# Fitting a nanobody to the helical face of a DUF1353 protein

A site built from aromatic and aliphatic side chains, with lysines among them, poses a problem of shape: a binder must cover the nonpolar surface closely without burying unpaired polar groups. The target, a DUF1353 domain-containing protein, presented such a site on its helices.

Target sequence: MFIGNIVIDHVEGTTNSFEVVLPFRYKGKKWDVAVKGGWVSDGASVPKIFWNIFPPVAGRYLEAAILHDALYKAEILPRKECDLLFLEAMEELGVKKWKRLTMYYAVRMFGWRVWRSHKGEEVLKAREYIKVKPMKGRK

Starting nanobody: QVQLQESGGGLVQPGGSLRLSCAASGSISSSNIVGWYRQAPGKQREPVAISYGRDVTDYAEPVKGRFTISRDNAQNKVYLQMNSLKPEDTAVYYCWLLNLARGTQSWGQGTQVTVSS

This is the structural model for those sequences.
């Protein structure tokens, strides 16, 4: 469940970069994720598939993609757990089943390339903005 | 770019069966997502059946239990077995391939399926 209004800005002069303007939170089935304001998603975890199969309309899955990019960059969870959170978040945003499954399997098959490309410095910087804790004990 | 060619369409009575075939000009691998779409007159093209890999498939609700997608990667073919056909299944059926490694997609030219008494 996304908590609060998600406010993001496209970064001028870029194709897929978005700034998280206001902090947001996602409470999933297993994980509670918080992203601080000021973090910039470079869209690297989002396959070109979004632009080739699902033309930009409304942008509802954009919030799930930013969450996924944040989780990938911070590398706090195993990659599979990040991909499951992506699928869960898309479902909550009302993304049609065939679209969310297509995107999920795309990142399952090819997300390791982006994951392996992160520099340790980038990961440490991302962890200043991105916090993850278990939902177990649910409070 | 992979070229796709559908076959097996035609006229069939309600309750009948058809098997659509899609031949690909290049290799189909486990990294390809393949599927079938259809477009009825005056409507938008919609997904019917999608294979996300060897064991994972998804079907549109109106066709669940009646249609089965399968693939033969060795022969570079994708199939759609259509059983218990209804007049509302009348449409042009398109083969679709998504190459995840390249981020590209391919469409066939379509094959007409007409279900009418």
């Amino acid at each position: 469940m996304f908590i609060g209004n998600i406010v993001i800005d496209h970064v001028e002069g870029t194709t897929n970069s978005f700034e998280v303007v206001l902090p947001f939170r996602y409470k999933g089935k297993k994980w509670d994720v918080a992203v601080k304001g000021g973090w910039v998603s470079d869209g690297a975890s989002v396959p070109k598939i979004f632009w080739n199969i699902f033309p930009p309309v409304a942008g509802r899955y954009l919030e799930a993609a930013i969450l996924h990019d944040a989780l990938y960059k911070a590398e706090i969870l195993p990659r599979k757990e990040c991909d499951l959170l992506f699928l869960e978040a898309m479902e909550e945003l009302g993304v049609k089943k065939w679209k969310r499954l297509t995107m999920y399997y795309a990142v399952r098959m090819f997300g390791w390339r982006v994951w392996r490309s992160h520099k340790g410095e980038e990961v440490l910087k991302a962890r200043e903005y991105i916090k993850v804790k278990p939902m177990k004990g649910r409070k | 770019q992979v070229q796709l060619q559908e076959s097996g369409g035609g006229l069939v009575q309600p309750g009948g069966s058809l098997r659509l075939s899609c031949a690909a000009s290049g290799s189909i691998s486990s990294s390809n997502i393949v599927g079938w779409y259809r477009q009825a007159p005056g409507k938008q093209r919609e997904p019917v059946a999608i294979s996300y890999g060897r064991d994972v498939t998804d079907y549109a609700e109106p066709v669940k239990g009646r249609f089965t997608i399968s693939r033969d990667n060795a022969q570079n073919k994708v199939y759609l077995q259509m059983n218990s056909l209804k007049p509302e299944d009348t449409a042009v059926y398109y083969c679709w391939l998504l190459n995840l490694a390249r981020g590209t997609q391919s469409w066939g030219q379509g094959t007409q399926v007409t279900v009418s008494s």

Residues are numbered sequentially along each chain, not by an antibody scheme. All structures and outcomes came from computing and comparing interfaces, and none was measured. A script made each mutant from the best design so far, called the incumbent.

## The CDR2 and CDR3 contact patches

After Y52Q+D58F, predicted binding fell far below that of the starting design. Binder Tyr52 had lain against target Leu101, Thr102 and Tyr105 and hydrogen-bonded to the Trp98 backbone, while binder Asp58 had formed a salt bridge with target Lys97. The mutant could not be placed reliably; losing either the ring or the charge could have been responsible.

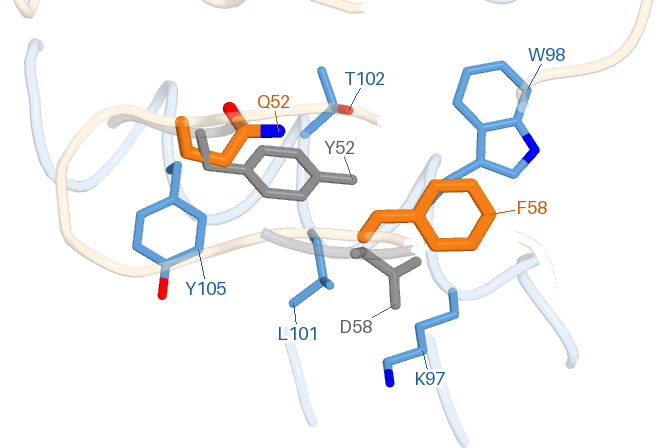
Y52Q+D58F overlaid on the earlier pose, with old side chains gray, new ones orange and target residues, including Lys97, Trp98 and Tyr105, blue. Each close-up shows one of several predicted models, with close polar atoms joined by dashes; the description keeps to bonds found in a majority of the models.

L98I+L100R was expected to lower affinity sharply. Binder Leu98 had touched target Ile49, and binder Leu100 had occupied the patch formed by target Ala106, Met109 and Phe110. No dependable complex emerged. Burying a charged arginine there was plausibly more costly than exchanging leucine for its isomer.

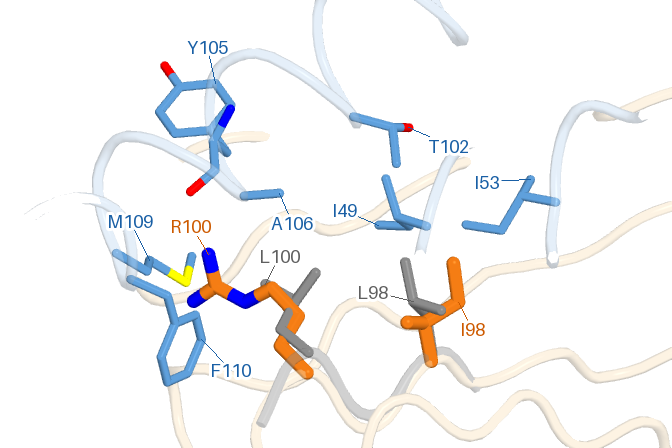
L98I+L100R overlaid on the earlier pose, near target Ile49, Ala106, Met109 and Phe110.

What Y52N+G103S did to modelled binding was to reduce it greatly. Binder Gly103 had no lasting contact to lose, which suggested that the damage came from replacing the Tyr52 ring with a short amide. The mutant's position on the target remained uncertain.

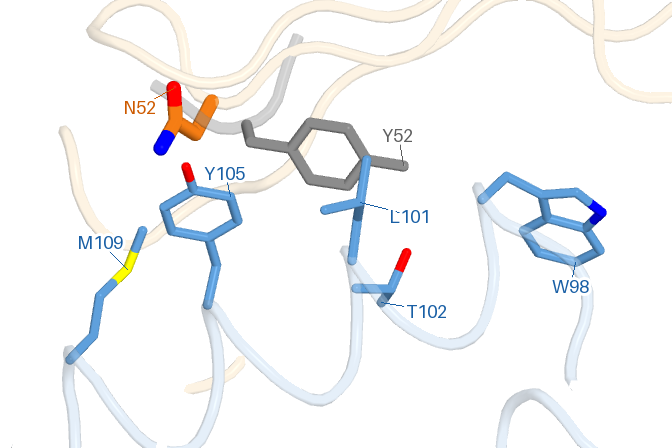
Y52N overlaid on the earlier pose, beside target Leu101, Thr102 and Tyr105.

A101V+G103Q produced tighter predicted binding, and this mutant became the incumbent. Binder Val101 touched target Phe110, as alanine had. Binder Gln103 reached what glycine could not, resting on target Ile49 and hydrogen-bonding to the backbone of Lys48 and Ile49. An amide suits exposed backbone, so these bonds offered a likely explanation, although the larger valine may also have helped.

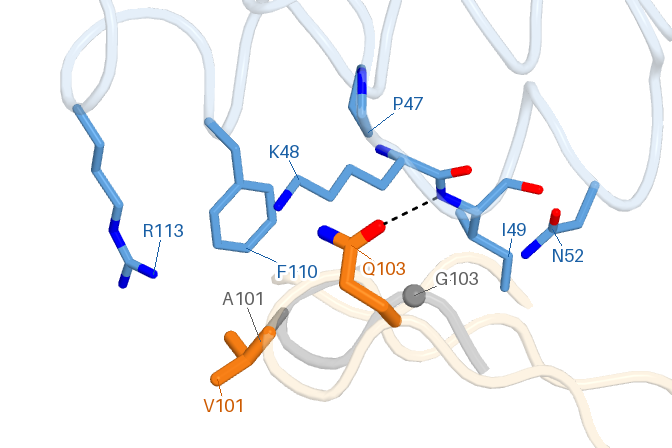
A101V+G103Q beside target Lys48, Ile49 and Phe110.

Per the model, L98M+L100F lowered affinity severely. Binder Met98 kept leucine's contacts with target Ile49 and Phe50, while binder Phe100 added target Ile49 to its neighbours Phe50, Ala106 and Phe110. Binder Gln103, however, stopped packing against Ile49 of the target, perhaps because the new ring crowded it aside.

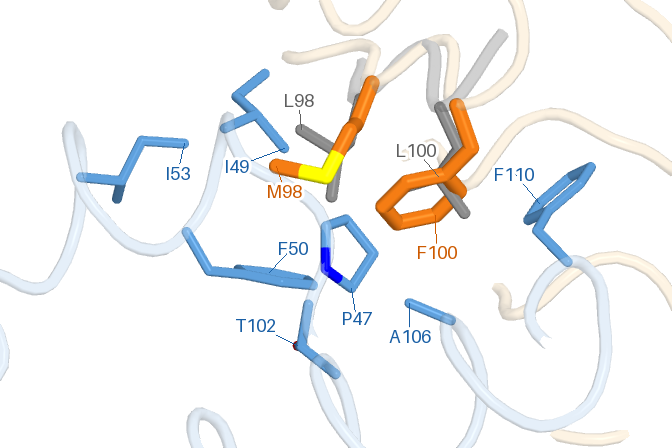
L98M+L100F among target Ile49, Phe50, Ala106 and Phe110.

## CDR2 and the far end of CDR3

With Y52I+Q105G, computed binding moved steeply downward. The changes removed both the binder's ring over target Leu101, Thr102 and Tyr105 and the glutamine side chain that met target Ile53. Without a trustworthy bound structure, the two losses could not be weighed separately.

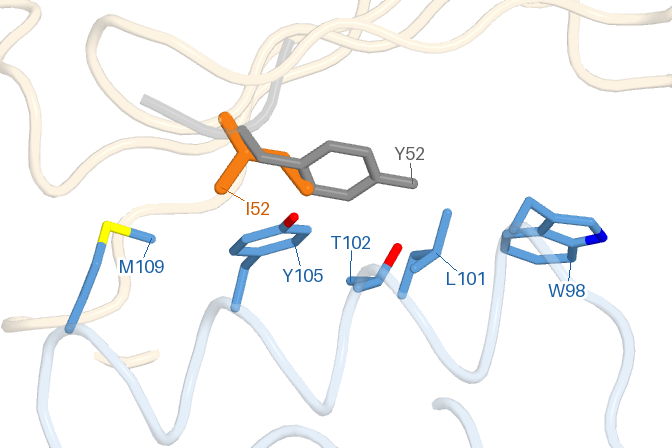
Y52I overlaid on the earlier pose, facing target Leu101, Thr102 and Tyr105.

V56T+Q105I was expected to cost a great deal of affinity. Binder position 56 still touched target Tyr105, and binder position 105 still touched target Ile53, so the contacts did not explain the result.

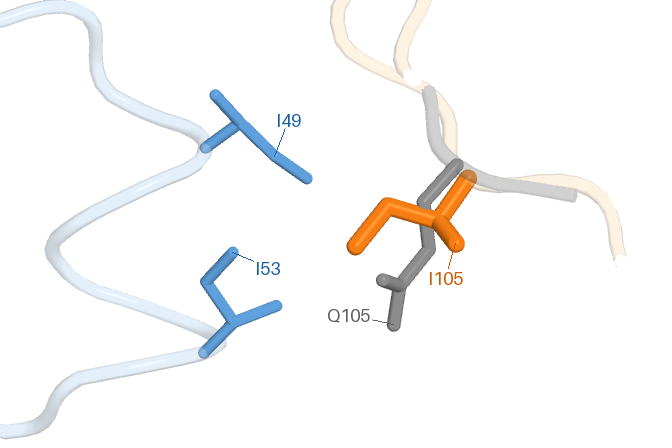
Q105I next to target Ile49 and Ile53.

The predicted effect of I50T+Y52N was a large reduction in binding. Binder Ile50 had only grazed target Trp98 and Thr102, whereas binder Tyr52 had been well seated on that helix. Both replacements were smaller and more polar, presumably covering it poorly, and the mutant found no convincing orientation.

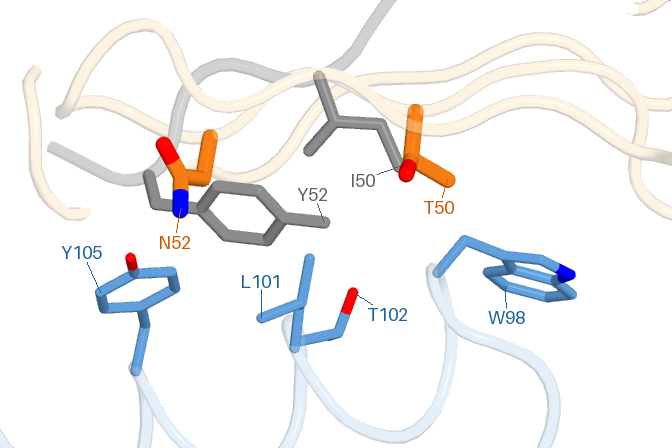
I50T+Y52N with target Trp98, Leu101, Thr102 and Tyr105.

Y52V+D58E gave weaker modelled binding. Binder Val52 touched target Tyr105 and Met109 but gave up Leu101 and Thr102. Binder Glu58 stayed against target Leu101 and hydrogen-bonded to Tyr105, yet lost the salt bridge to Lys97, while binder Ile33 parted from target Met109. Conserving the charge had not conserved the ion pair.

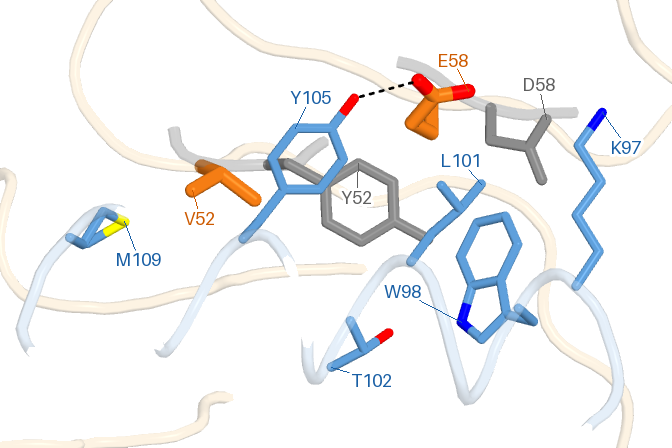
Y52V+D58E among target Lys97, Leu101, Tyr105 and Met109.

## Around target Tyr105 and Ile49

According to the model, G53T+L98I boosted affinity, and both changes were carried forward. Binder Thr53 met target Tyr105, where glycine had made no stable contact; binder Ile98 retained target Ile49 but released Phe50. Elsewhere, binder Ile33 gained target Thr102 and Ala106, while binder Asp58 left target Leu101, suggesting a small resettling of the interface. The acceptance of Ile98 also pointed to arginine as the liability in L98I+L100R.

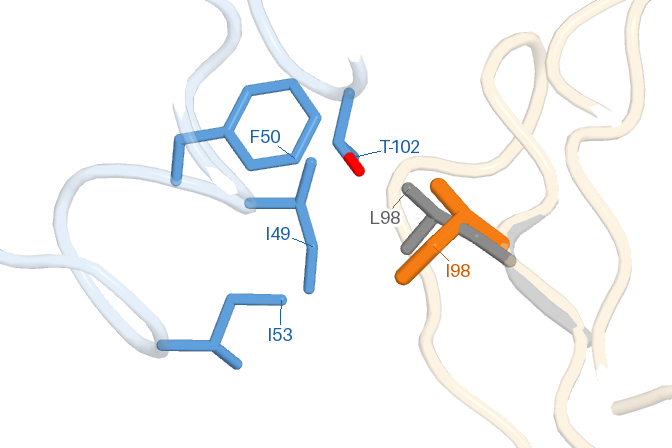
L98I beside target Ile49, Phe50 and Ile53.

Following I98M+L100F, predicted binding dropped far below the incumbent's. Binder Met98 regained target Phe50, but binder Phe100 exchanged target Met109 for Ile49, and binder Ile33 lost target Ala106. This pair of side chains had now fared badly in two backgrounds, implying that shape mattered here beyond simple hydrophobicity.

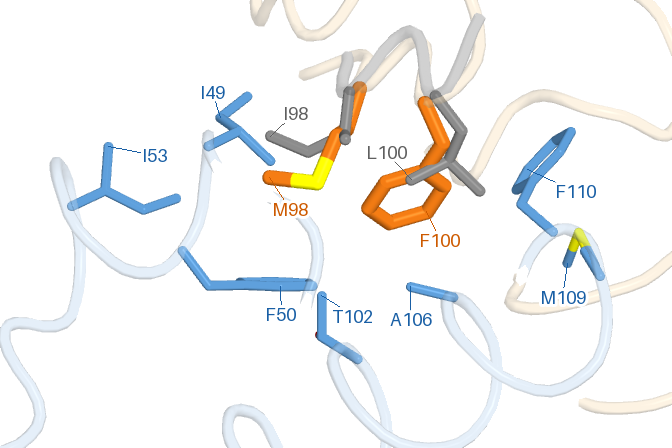
I98M+L100F with target Ile49, Phe50, Ala106, Met109 and Phe110.

T53N+Q103N was expected to lower affinity. Binder Asn53 only brushed target Tyr105, against which threonine had packed. Binder Asn103 kept the hydrogen bond to the target's Ile49 backbone but lost both the packing there and the bond to Lys48. Being one methylene shorter than glutamine, it probably lacked the reach.

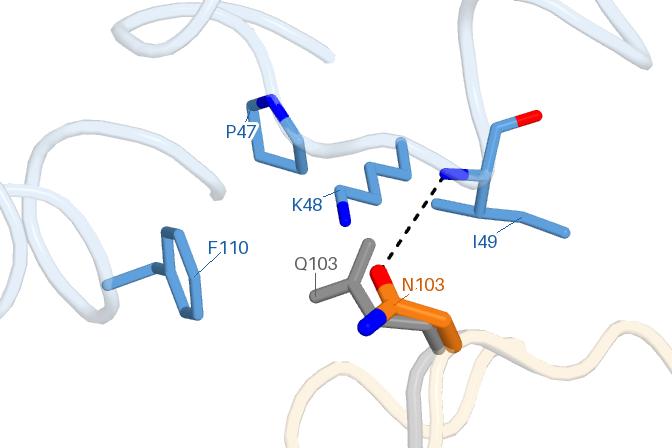
Q103N near target Pro47, Lys48 and Ile49.

## CDR1 and the neighbouring loops

What S31Y+N32S did to computed binding was to improve it, making this mutant the incumbent. Neither original binder residue had engaged the target consistently. Tyr31 now lay against target Met109 and Phe110, while binder Ser32 skimmed that methionine. Aromatic rings pack well against sulfur and other rings, so tyrosine seemed the likelier contributor, though it was not tested alone.

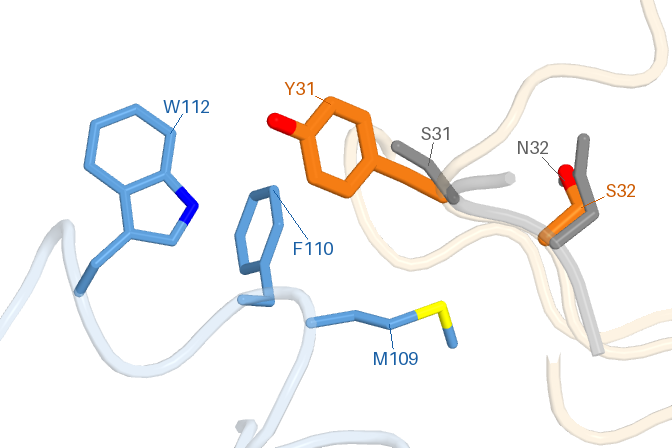
S31Y+N32S beside target Met109, Phe110 and Trp112.

S32G+I33T produced much weaker predicted binding. Binder Ile33 had spanned target Thr102, Ala106 and Met109, whereas threonine reached only Thr102. Binder positions 32 and 100 also lost touch with target Met109. The smaller, more polar side chain probably left the helix underpacked, and glycine may have loosened the loop.

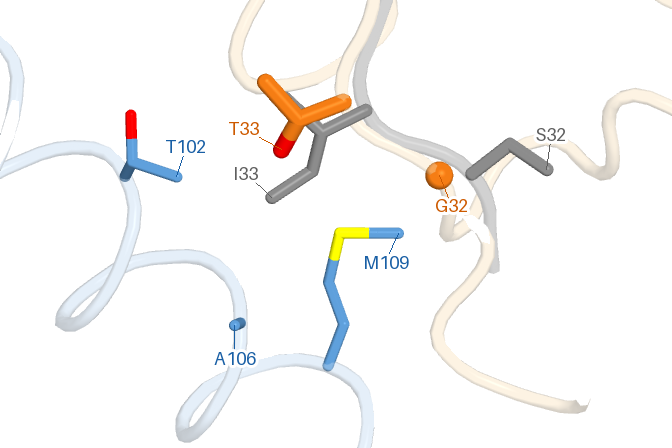
S32G+I33T facing target Thr102, Ala106 and Met109.

Per the model, Y31R+Y52F lowered affinity. Binder Phe52 preserved tyrosine's packing, but binder Arg31 only glanced off target Met109 and Trp112 and no longer reached Phe110. Binder Thr53 and Ile98 lost target Met109 and Ile49, respectively, although binder Asp58 gained packing with target Lys97 and Leu101. The contacts implicated position 31 without proving the hydroxyl at 52 dispensable.

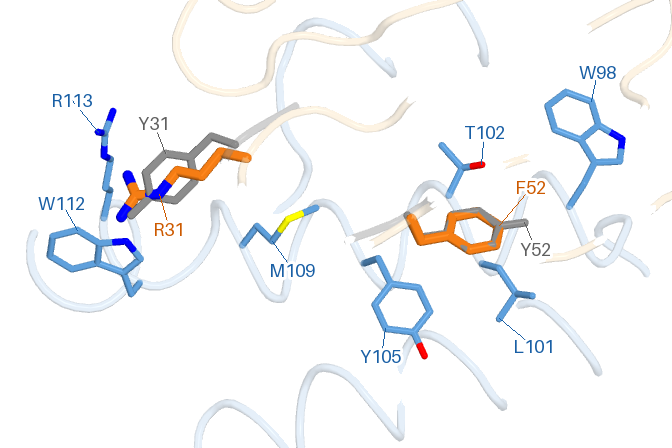
Y31R+Y52F with target Leu101, Tyr105, Met109 and Trp112.

After Y31Q+T104P, modelled binding declined sharply. Binder Gln31 made only marginal contact with target Met109 and Arg113, leaving Phe110. Binder Pro104 settled onto target Ile49 and binder Ile98 gained target Ile53, but binder Gln103 lost its bond to target Lys48, and binder Thr53 left target Met109. Proline may have distorted CDR3, compounding the loss of the ring.

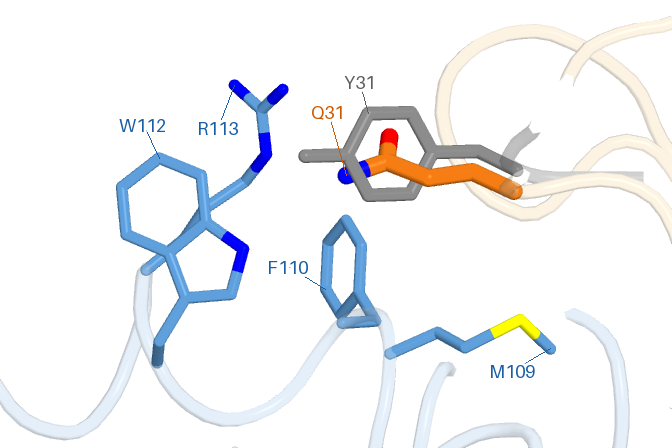
Y31Q near target Met109, Phe110 and Arg113.

I98E+V101I was expected to weaken affinity greatly. Binder Ile98 had rested on target Ile49, while binder Val101 by then scarcely reached target Phe110. The bound arrangement could not be established, but stripping water from a carboxylate beside a nonpolar surface seemed the more probable penalty.

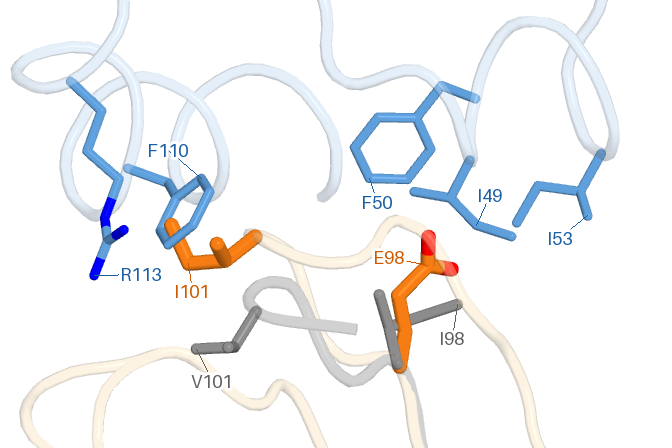
I98E+V101I overlaid on the earlier pose, near target Ile49, Phe50 and Phe110.

The effect of Y31R+T104A was to reduce predicted binding. Binder Arg31 gave up tyrosine's packing on target Met109 and Phe110 and brought its positive charge near target Arg113. Binder Ala104, like threonine, merely grazed target Ile49, and binder Asp58 gained target Trp98. Lost aromatic packing fitted every replacement of binder Tyr31, with repulsion a possible extra cost here.

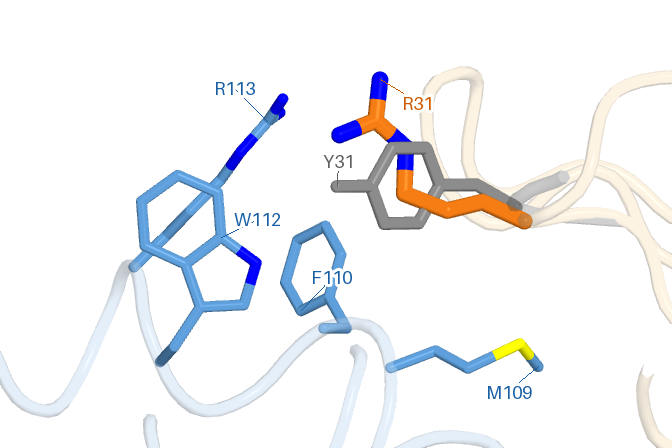
Y31R beside target Met109, Phe110, Trp112 and Arg113.

## The assembled interface

The best design overall carried S31Y+N32S+G53T+L98I+A101V+G103Q. Its interface was modelled with confidence, and its predicted binding was far better than that of the starting nanobody.

Final sequence: QVQLQESGGGLVQPGGSLRLSCAASGSISSYSIVGWYRQAPGKQREPVAISYTRDVTDYAEPVKGRFTISRDNAQNKVYLQMNSLKPEDTAVYYCWLINLVRQTQSWGQGTQVTVSS

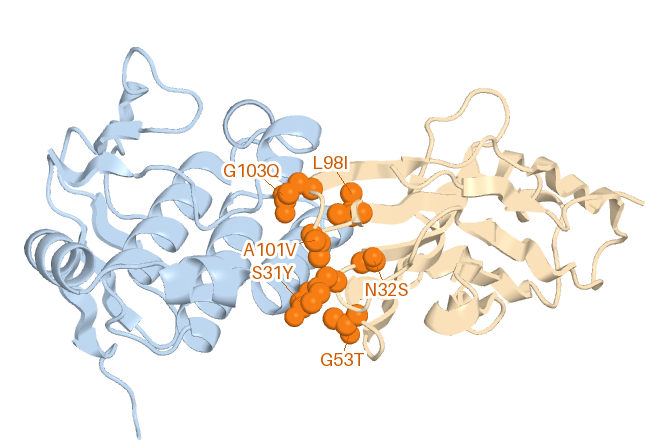
The final complex, with the target pale blue, the binder pale orange and side chains that differ from the start as orange spheres.

The predictions favored close, largely nonpolar coverage of the target helix running from Trp98 to Phe110. On the binder, this meant aromatic rings at 31 and 52, branched aliphatic side chains at 33 and 100, and compact threonine and valine at 53 and 56. Binder Tyr37, Pro47 and Ile50 covered target Trp98, while binder Ile98 and Gln105 met target Ile49 and Ile53, respectively. The favored polar contacts appeared to depend on length: glutamine at binder 103 reached the backbone of target Lys48 and Ile49, and aspartate at binder 58 paired with target Lys97.

The predictions disfavored mutants that put charge at binder 98 or 100, combined methionine and phenylalanine there, removed the ring at 31 or 52, or made position 33 smaller and more polar. Because the changes always came in pairs, each preference at a single position remained an inference.